Mutating a minibinder against ADP-ribosyl-(dinitrogen reductase) hydrolase

The target is ADP-ribosyl-(dinitrogen reductase) hydrolase from Pseudomonadota, or possibly one domain of it.

Target sequence: MGIIISKQILEKLTDRHGVSEKEVHEAFDNRTGKLLFDLREQHATDPRTQWFIALTNHRRLLKVCFVPREGNVHIRTAYIASDEELRIYRAHGKPSDF

Starting binder sequence: QSEEELKARLAEKFKRESEAAIEAILARSGKESAAARERIRREGRRIVADMRKELLESPEDAALIYNDEMGEFEGIIQNLLR

Modelled complex:
Amino acid sequence: MGIIISKQILEKLTDRHGVSEKEVHEAFDNRTGKLLFDLREQHATDPRTQWFIALTNHRRLLKVCFVPREGNVHIRTAYIASDEELRIYRAHGKPSDF
Amino acid sequence: QSEEELKARLAEKFKRESEAAIEAILARSGKESAAARERIRREGRRIVADMRKELLESPEDAALIYNDEMGEFEGIIQNLLR
Repeated sequence: MGIIISKQILEKLTDRHGVSEKEVHEAFDNRTGKLLFDLREQHATDPRTQWFIALTNHRRLLKVCFVPREGNVHIRTAYIASDEELRIYRAHGKPSDF
Repeated sequence: QSEEELKARLAEKFKRESEAAIEAILARSGKESAAARERIRREGRRIVADMRKELLESPEDAALIYNDEMGEFEGIIQNLLR
């Protein structure tokens, strides 16, 4: 299972969100909570977008959104989680390290 | 419903909901001056225009882009309050 980040997505992560490809990999490596489905989807995709929050190695709380495809994880976006998103993830994702 | 019609509908929905989200976030904060609030609205609207254009122009599935952008926008606006 690999993490796939298109060039266009990586440019968005870097330029819009200040998130590196390395940090995305760190978030997957460090994840302690559950994967959640995006329940706010107005038009459900197939497969559904999944998300989680995890600490990077430098302890940034990164929200990562992805779509599983053909045994790989295709990154849709990643950014520093907001306080509201952290509240939701703590309640439902139940991470052990934040 | 054609792909072009879906894009147009989702772009309109994104704009409407994103602008409402700006107001909701500002109302929840309650701390900003009138000038700061107007600056955040102006920057928020500029970001909405950029993201709406991305939704309309991307070759990817419109629903996929819409879902990404709704999550990203909320985070960006909340970070402007910092």

Every structure described here, and every gain, loss or lack of change in stability, is a computational estimate rather than a measurement.

What does tyrosine in place of Asn67 do in the binder's third helix? It is predicted to destabilize the complex. Asn67 rests against the target's Glu41, whereas the mutant cannot be placed reliably on the target. An aromatic ring may fit poorly where the small amide sits, and the starting design remains the current lead.

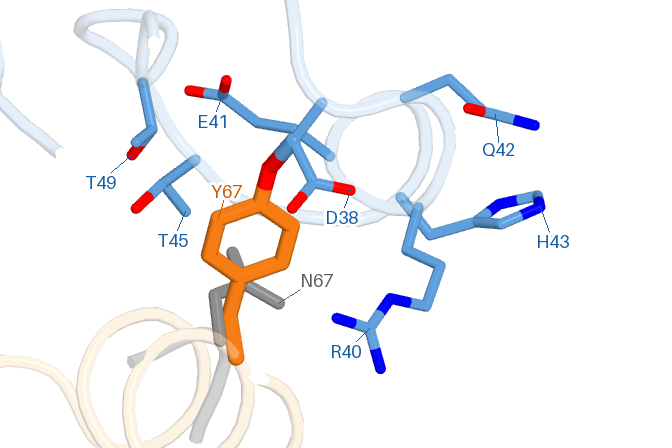
Tyrosine (orange) in place of Asn67 (gray), with target residues in blue, including Glu41, Gln42 and His43. Dashes in these pictures mark polar contacts in a single prediction; only those that persist from model to model count as bonds in the text.

What about threonine in place of Asn67? This mutation is also predicted to destabilize the complex, and again the binding arrangement is uncertain. Threonine is small, so bulk cannot explain both results. Asparagine's particular shape and hydrogen-bonding groups may suit the target loop around Glu41.

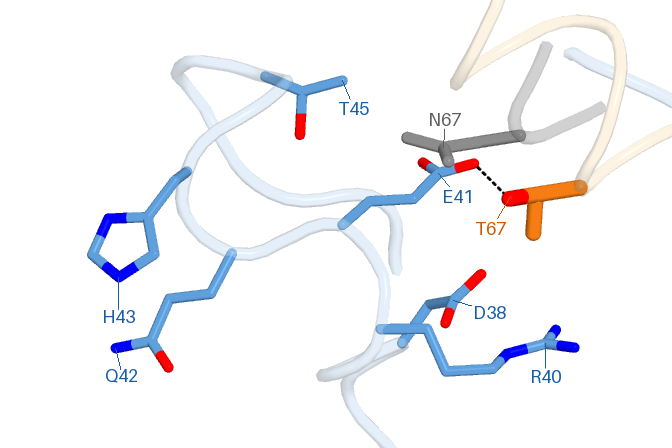
Threonine in place of Asn67, with target residues including Glu41, Gln42 and His43.

How does the first helix respond to arginine in place of Lys13? Predicted stability is essentially unchanged, so lysine stays. Lys13 lies against the target's Gln42, while arginine only grazes Gln42 and His43. Either long, positive side chain seems acceptable here.

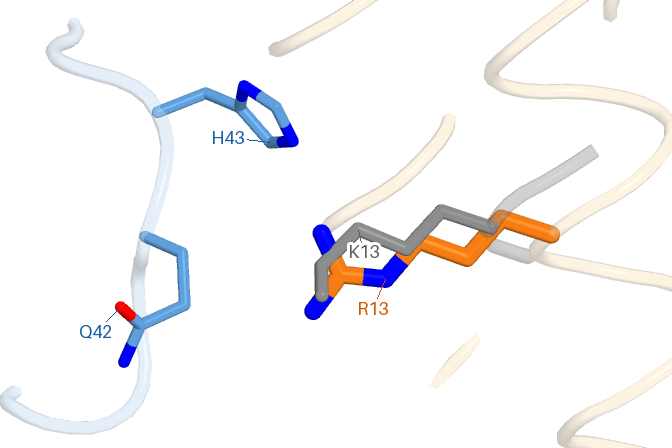
Arginine in place of Lys13, beside the target's Gln42 and His43.

What happens with alanine in place of Gly75, in the third helix? It is predicted to stabilize the complex greatly. Glycine makes no lasting contact, but alanine's methyl group meets the target's Tyr79, and the binder's Met51 also settles against the target's Arg16. Alanine probably fills a small gap beside the ring, and it may steady the helix too. This mutant becomes the current lead.

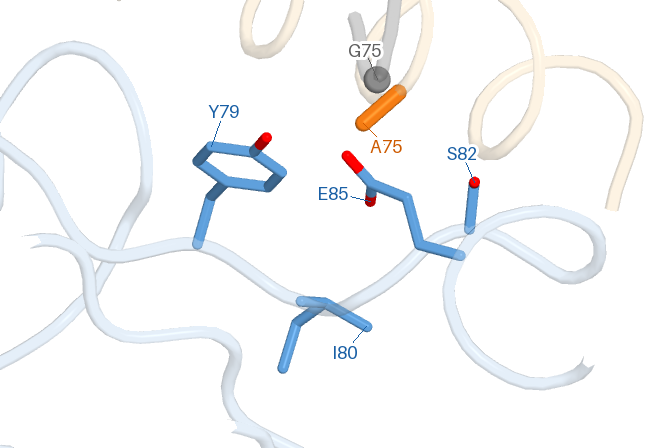
Alanine in place of Gly75, with the target's Tyr79, Ile80, Ser82 and Glu85.

What follows from serine in place of Glu72, one turn away? The mutation is predicted to destabilize the complex severely. Glu72 nestles among the target's Lys12, His17, Thr77 and Tyr79, forming salt bridges to Lys12 and Arg16 and hydrogen bonds to His17 and Thr77. The mutant has no dependable bound model, but serine presumably lacks the reach and charge to sustain this network.

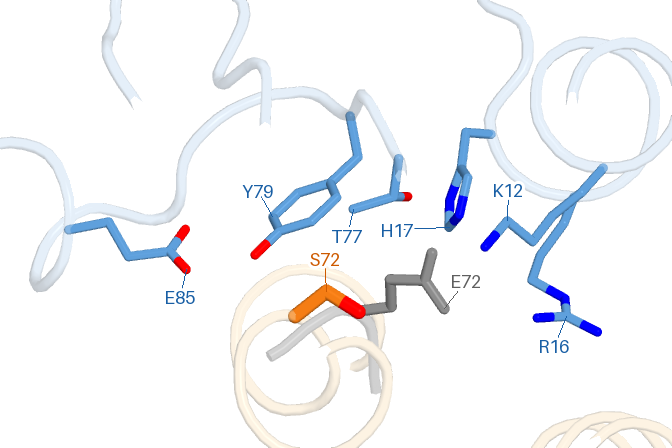
Serine in place of Glu72, overlaid on the earlier design's pose, with target residues including Lys12, Arg16, His17, Thr77 and Tyr79.

How does arginine in place of Ala63 fare, earlier in the same helix? It is predicted to stabilize the complex. Both residues lean on the target's His43, so the gain comes without a new partner. The longer side chain may cover more of the histidine ring. Arg63 joins Ala75 in the current lead.

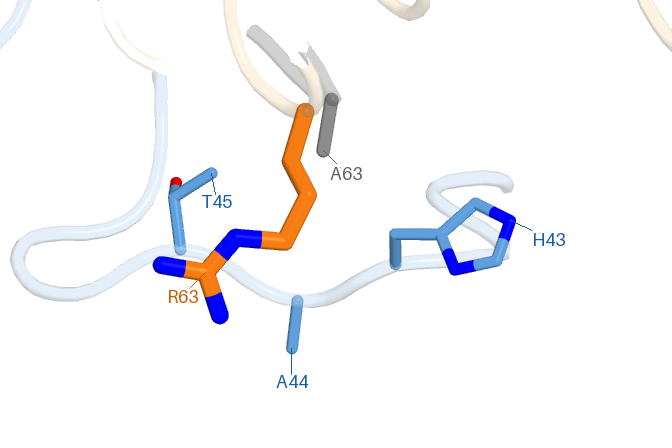
Arginine in place of Ala63, with the target's His43, Ala44 and Thr45.

What is the effect of tyrosine in place of Glu60, in the loop before the third helix? It is predicted to destabilize the complex strongly. Glu60 forms a salt bridge with the target's Arg76, while the mutant's position on the target is unresolved. Loss of the negative charge is a likely cause.

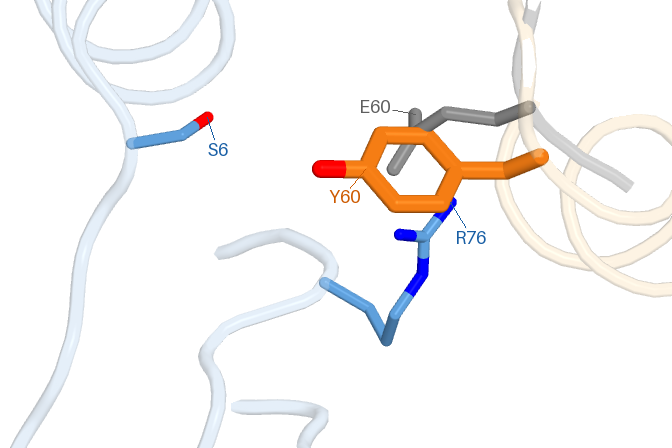
Tyrosine in place of Glu60, with the target's Ser6 and Arg76.

And methionine in place of Ala62, near the start of the third helix? A large destabilization of the complex is predicted. Neither residue keeps in touch with the target. Elsewhere, the binder's Asp68 gains a contact with the target's Thr77, and the binder's Glu69 a salt bridge to the target's Arg16. These contacts do not explain the setback, and alanine stays.

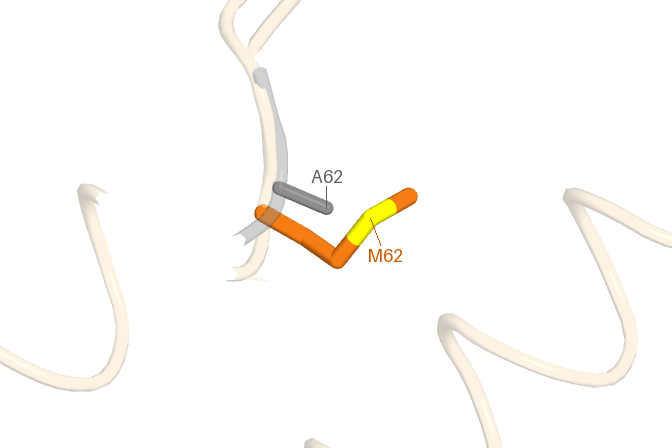
Methionine in place of Ala62, with no target residue near enough to draw.

What does phenylalanine in place of Glu60 do? Like tyrosine, it is predicted to destabilize the complex sharply, and it yields no trustworthy bound arrangement. Neither ring can replace the salt bridge to the target's Arg76. That suggests a need for charge, although aromatic bulk could also be at fault.

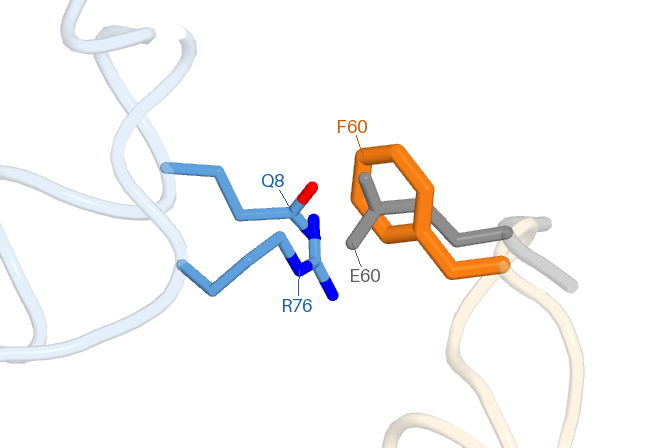
Phenylalanine in place of Glu60, with the target's Gln8 and Arg76.

How does the second helix take tryptophan in place of Met51? The mutation is predicted to destabilize the complex. Tryptophan preserves methionine's contact with the target's Arg16, but the binder's Leu10 parts from the target's His43, and the binder's Lys13 loses a hydrogen bond that it makes to the target's Gln42 in the current lead. The rigid ring may shift the binder enough to loosen that other patch.

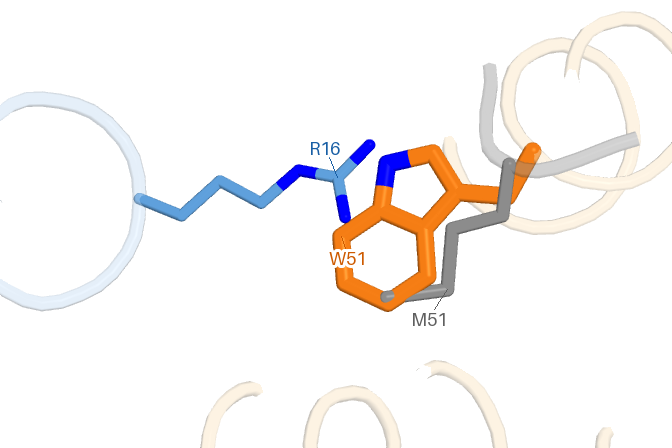
Tryptophan in place of Met51, beside the target's Arg16.

What comes of arginine in place of Leu10, in the first helix? It is predicted to destabilize the complex greatly. Leucine offers a nonpolar surface to the target's His43, while the mutant's contacts cannot be assigned with confidence. Arginine suits that same histidine from binder position 63, so the difficulty probably lies in the local fit at position 10.

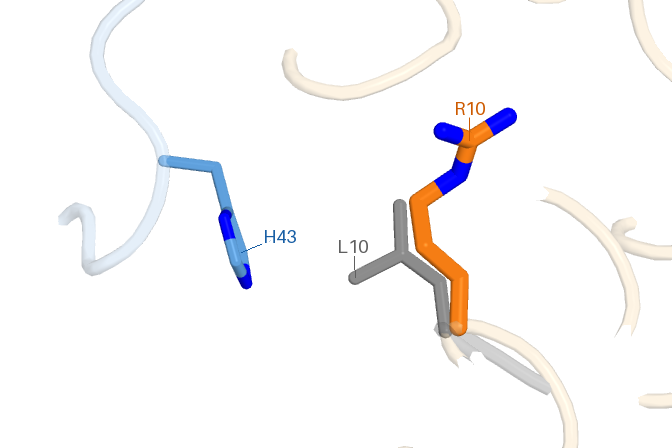
Arginine in place of Leu10, overlaid on the earlier design's pose, with the target's His43.

What about arginine in place of Asn79, late in the third helix? This is predicted to destabilize the complex. Asparagine lightly brushes the target's Ile80, Ala81 and Ser82, whereas arginine skims its Arg16, His17 and Ile80. The binder's Asp68 gains contact with the target's Thr77, and the binder's Gln78 a hydrogen bond to the target's Asp83 backbone, but the binder's Asn67 loses touch with the target's Glu41. That loss, or positive charge near Arg16, may outweigh the gains.

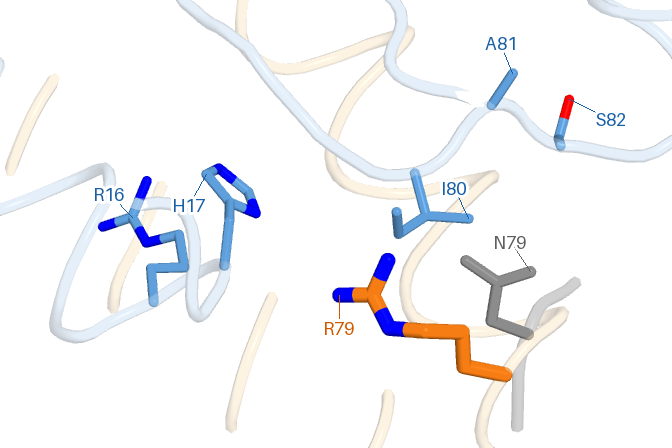
Arginine in place of Asn79, with the target's Arg16, His17, Ile80, Ala81 and Ser82.

How does lysine in place of Asn79 compare with the current lead? It is predicted to destabilize the complex severely. Asparagine's light contacts vanish, and lysine finds no steady partner. Both mutants suggest that a long, positive side chain is unwelcome here, though losing such faint contacts hardly explains so large an effect.

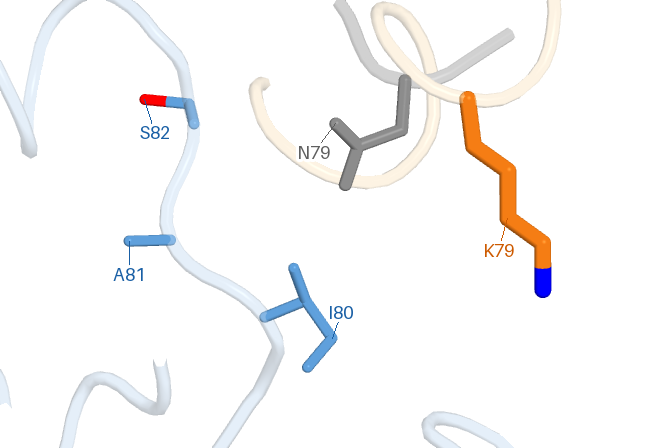
Lysine in place of Asn79, with the target's Ile80, Ala81 and Ser82.

What happens with methionine in place of Ile22, in the first helix? The mutation is predicted to stabilize the complex. Neither side chain has a persistent contact with the target, so the interface offers no explanation. Unbranched methionine may suit the helix or the binder's internal packing better. The current lead now carries Met22, Arg63 and Ala75.

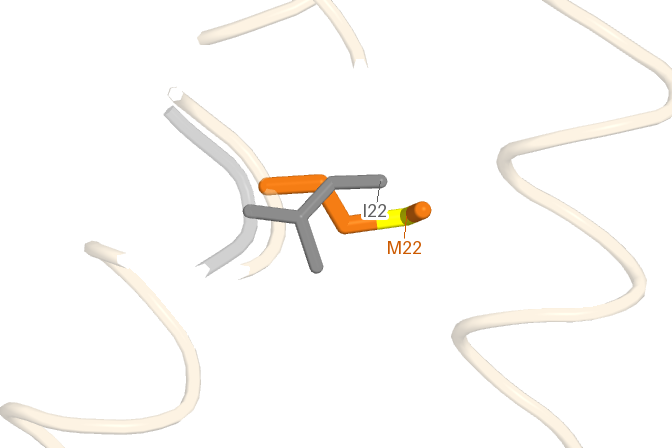
Methionine in place of Ile22, with no target residue near enough to draw.

What does phenylalanine in place of Ile76 do in the third helix? It is predicted to leave the complex about as stable as before. Isoleucine sits against the target's Arg16 and His17, while phenylalanine holds no steady contact. That packing may be dispensable, or offset in some unseen way. The current lead keeps isoleucine.

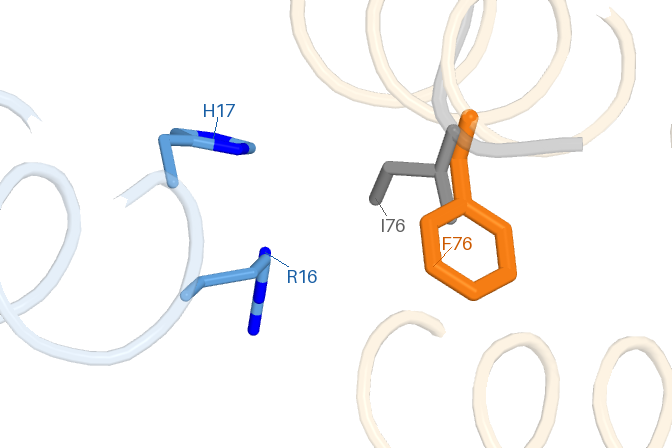
Phenylalanine in place of Ile76, with the target's Arg16 and His17.

How does tyrosine in place of Asp68 fare in that helix? It is predicted to destabilize the complex strongly. Asp68 forms a salt bridge with the target's Arg76, and the mutant cannot be positioned with any certainty. As at binder position 60, trading an acid for a ring probably deprives this arginine of a needed partner.

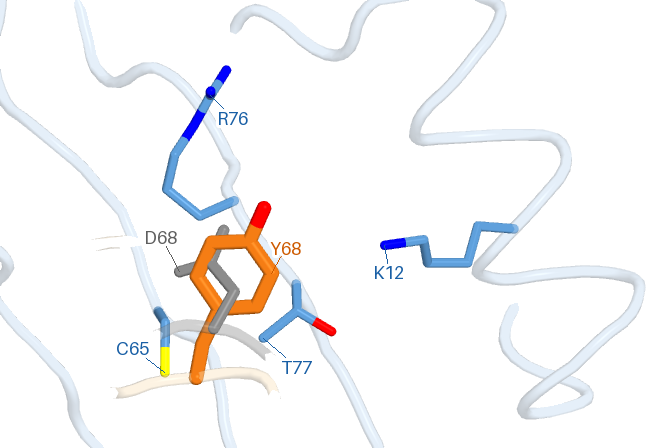
Tyrosine in place of Asp68, with the target's Lys12, Cys65, Arg76 and Thr77.

The best design overall has methionine in place of Ile22, arginine in place of Ala63 and alanine in place of Gly75. Together, these mutations are predicted to stabilize the complex greatly relative to the start.

Final binder sequence: QSEEELKARLAEKFKRESEAAMEAILARSGKESAAARERIRREGRRIVADMRKELLESPEDARLIYNDEMGEFEAIIQNLLR

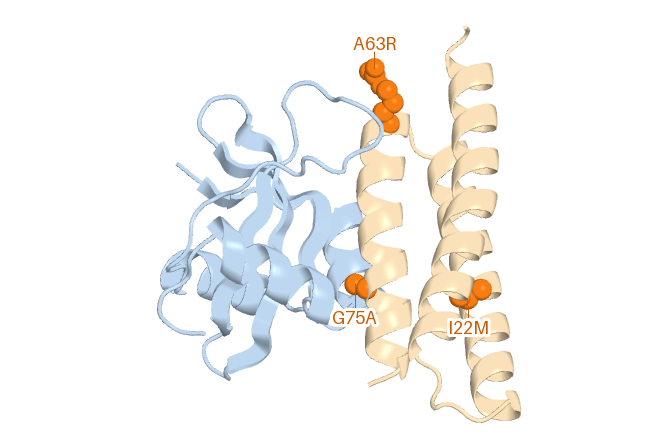
The whole final complex, with the target pale blue, the binder pale orange and the side chains that differ from the start as orange spheres.

What, then, does this target want from a binder? The predictions favor acidic side chains facing its basic ones: the binder's Glu72 toward the target's Lys12 and Arg16, and the binder's Glu60 and Asp68 toward the target's Arg76. The third helix carries most of the interface, with alanine favored over glycine at position 75, against the target's Tyr79. Along the target loop from Glu41 to His43, the favored binder residues are leucine at 10, lysine or arginine at 13, arginine at 63 and asparagine at 67. Flexible methionine is preferred at 51, beside the target's Arg16, and at 22, away from the interface.

The predictions argue against shortening the binder's Glu72 to serine, and against aromatic rings at binder positions 51, 60, 67 and 68. They also disfavor threonine at 67, arginine at 10, long positive side chains at 79, and methionine at 62, even though that position makes no steady contact with the target.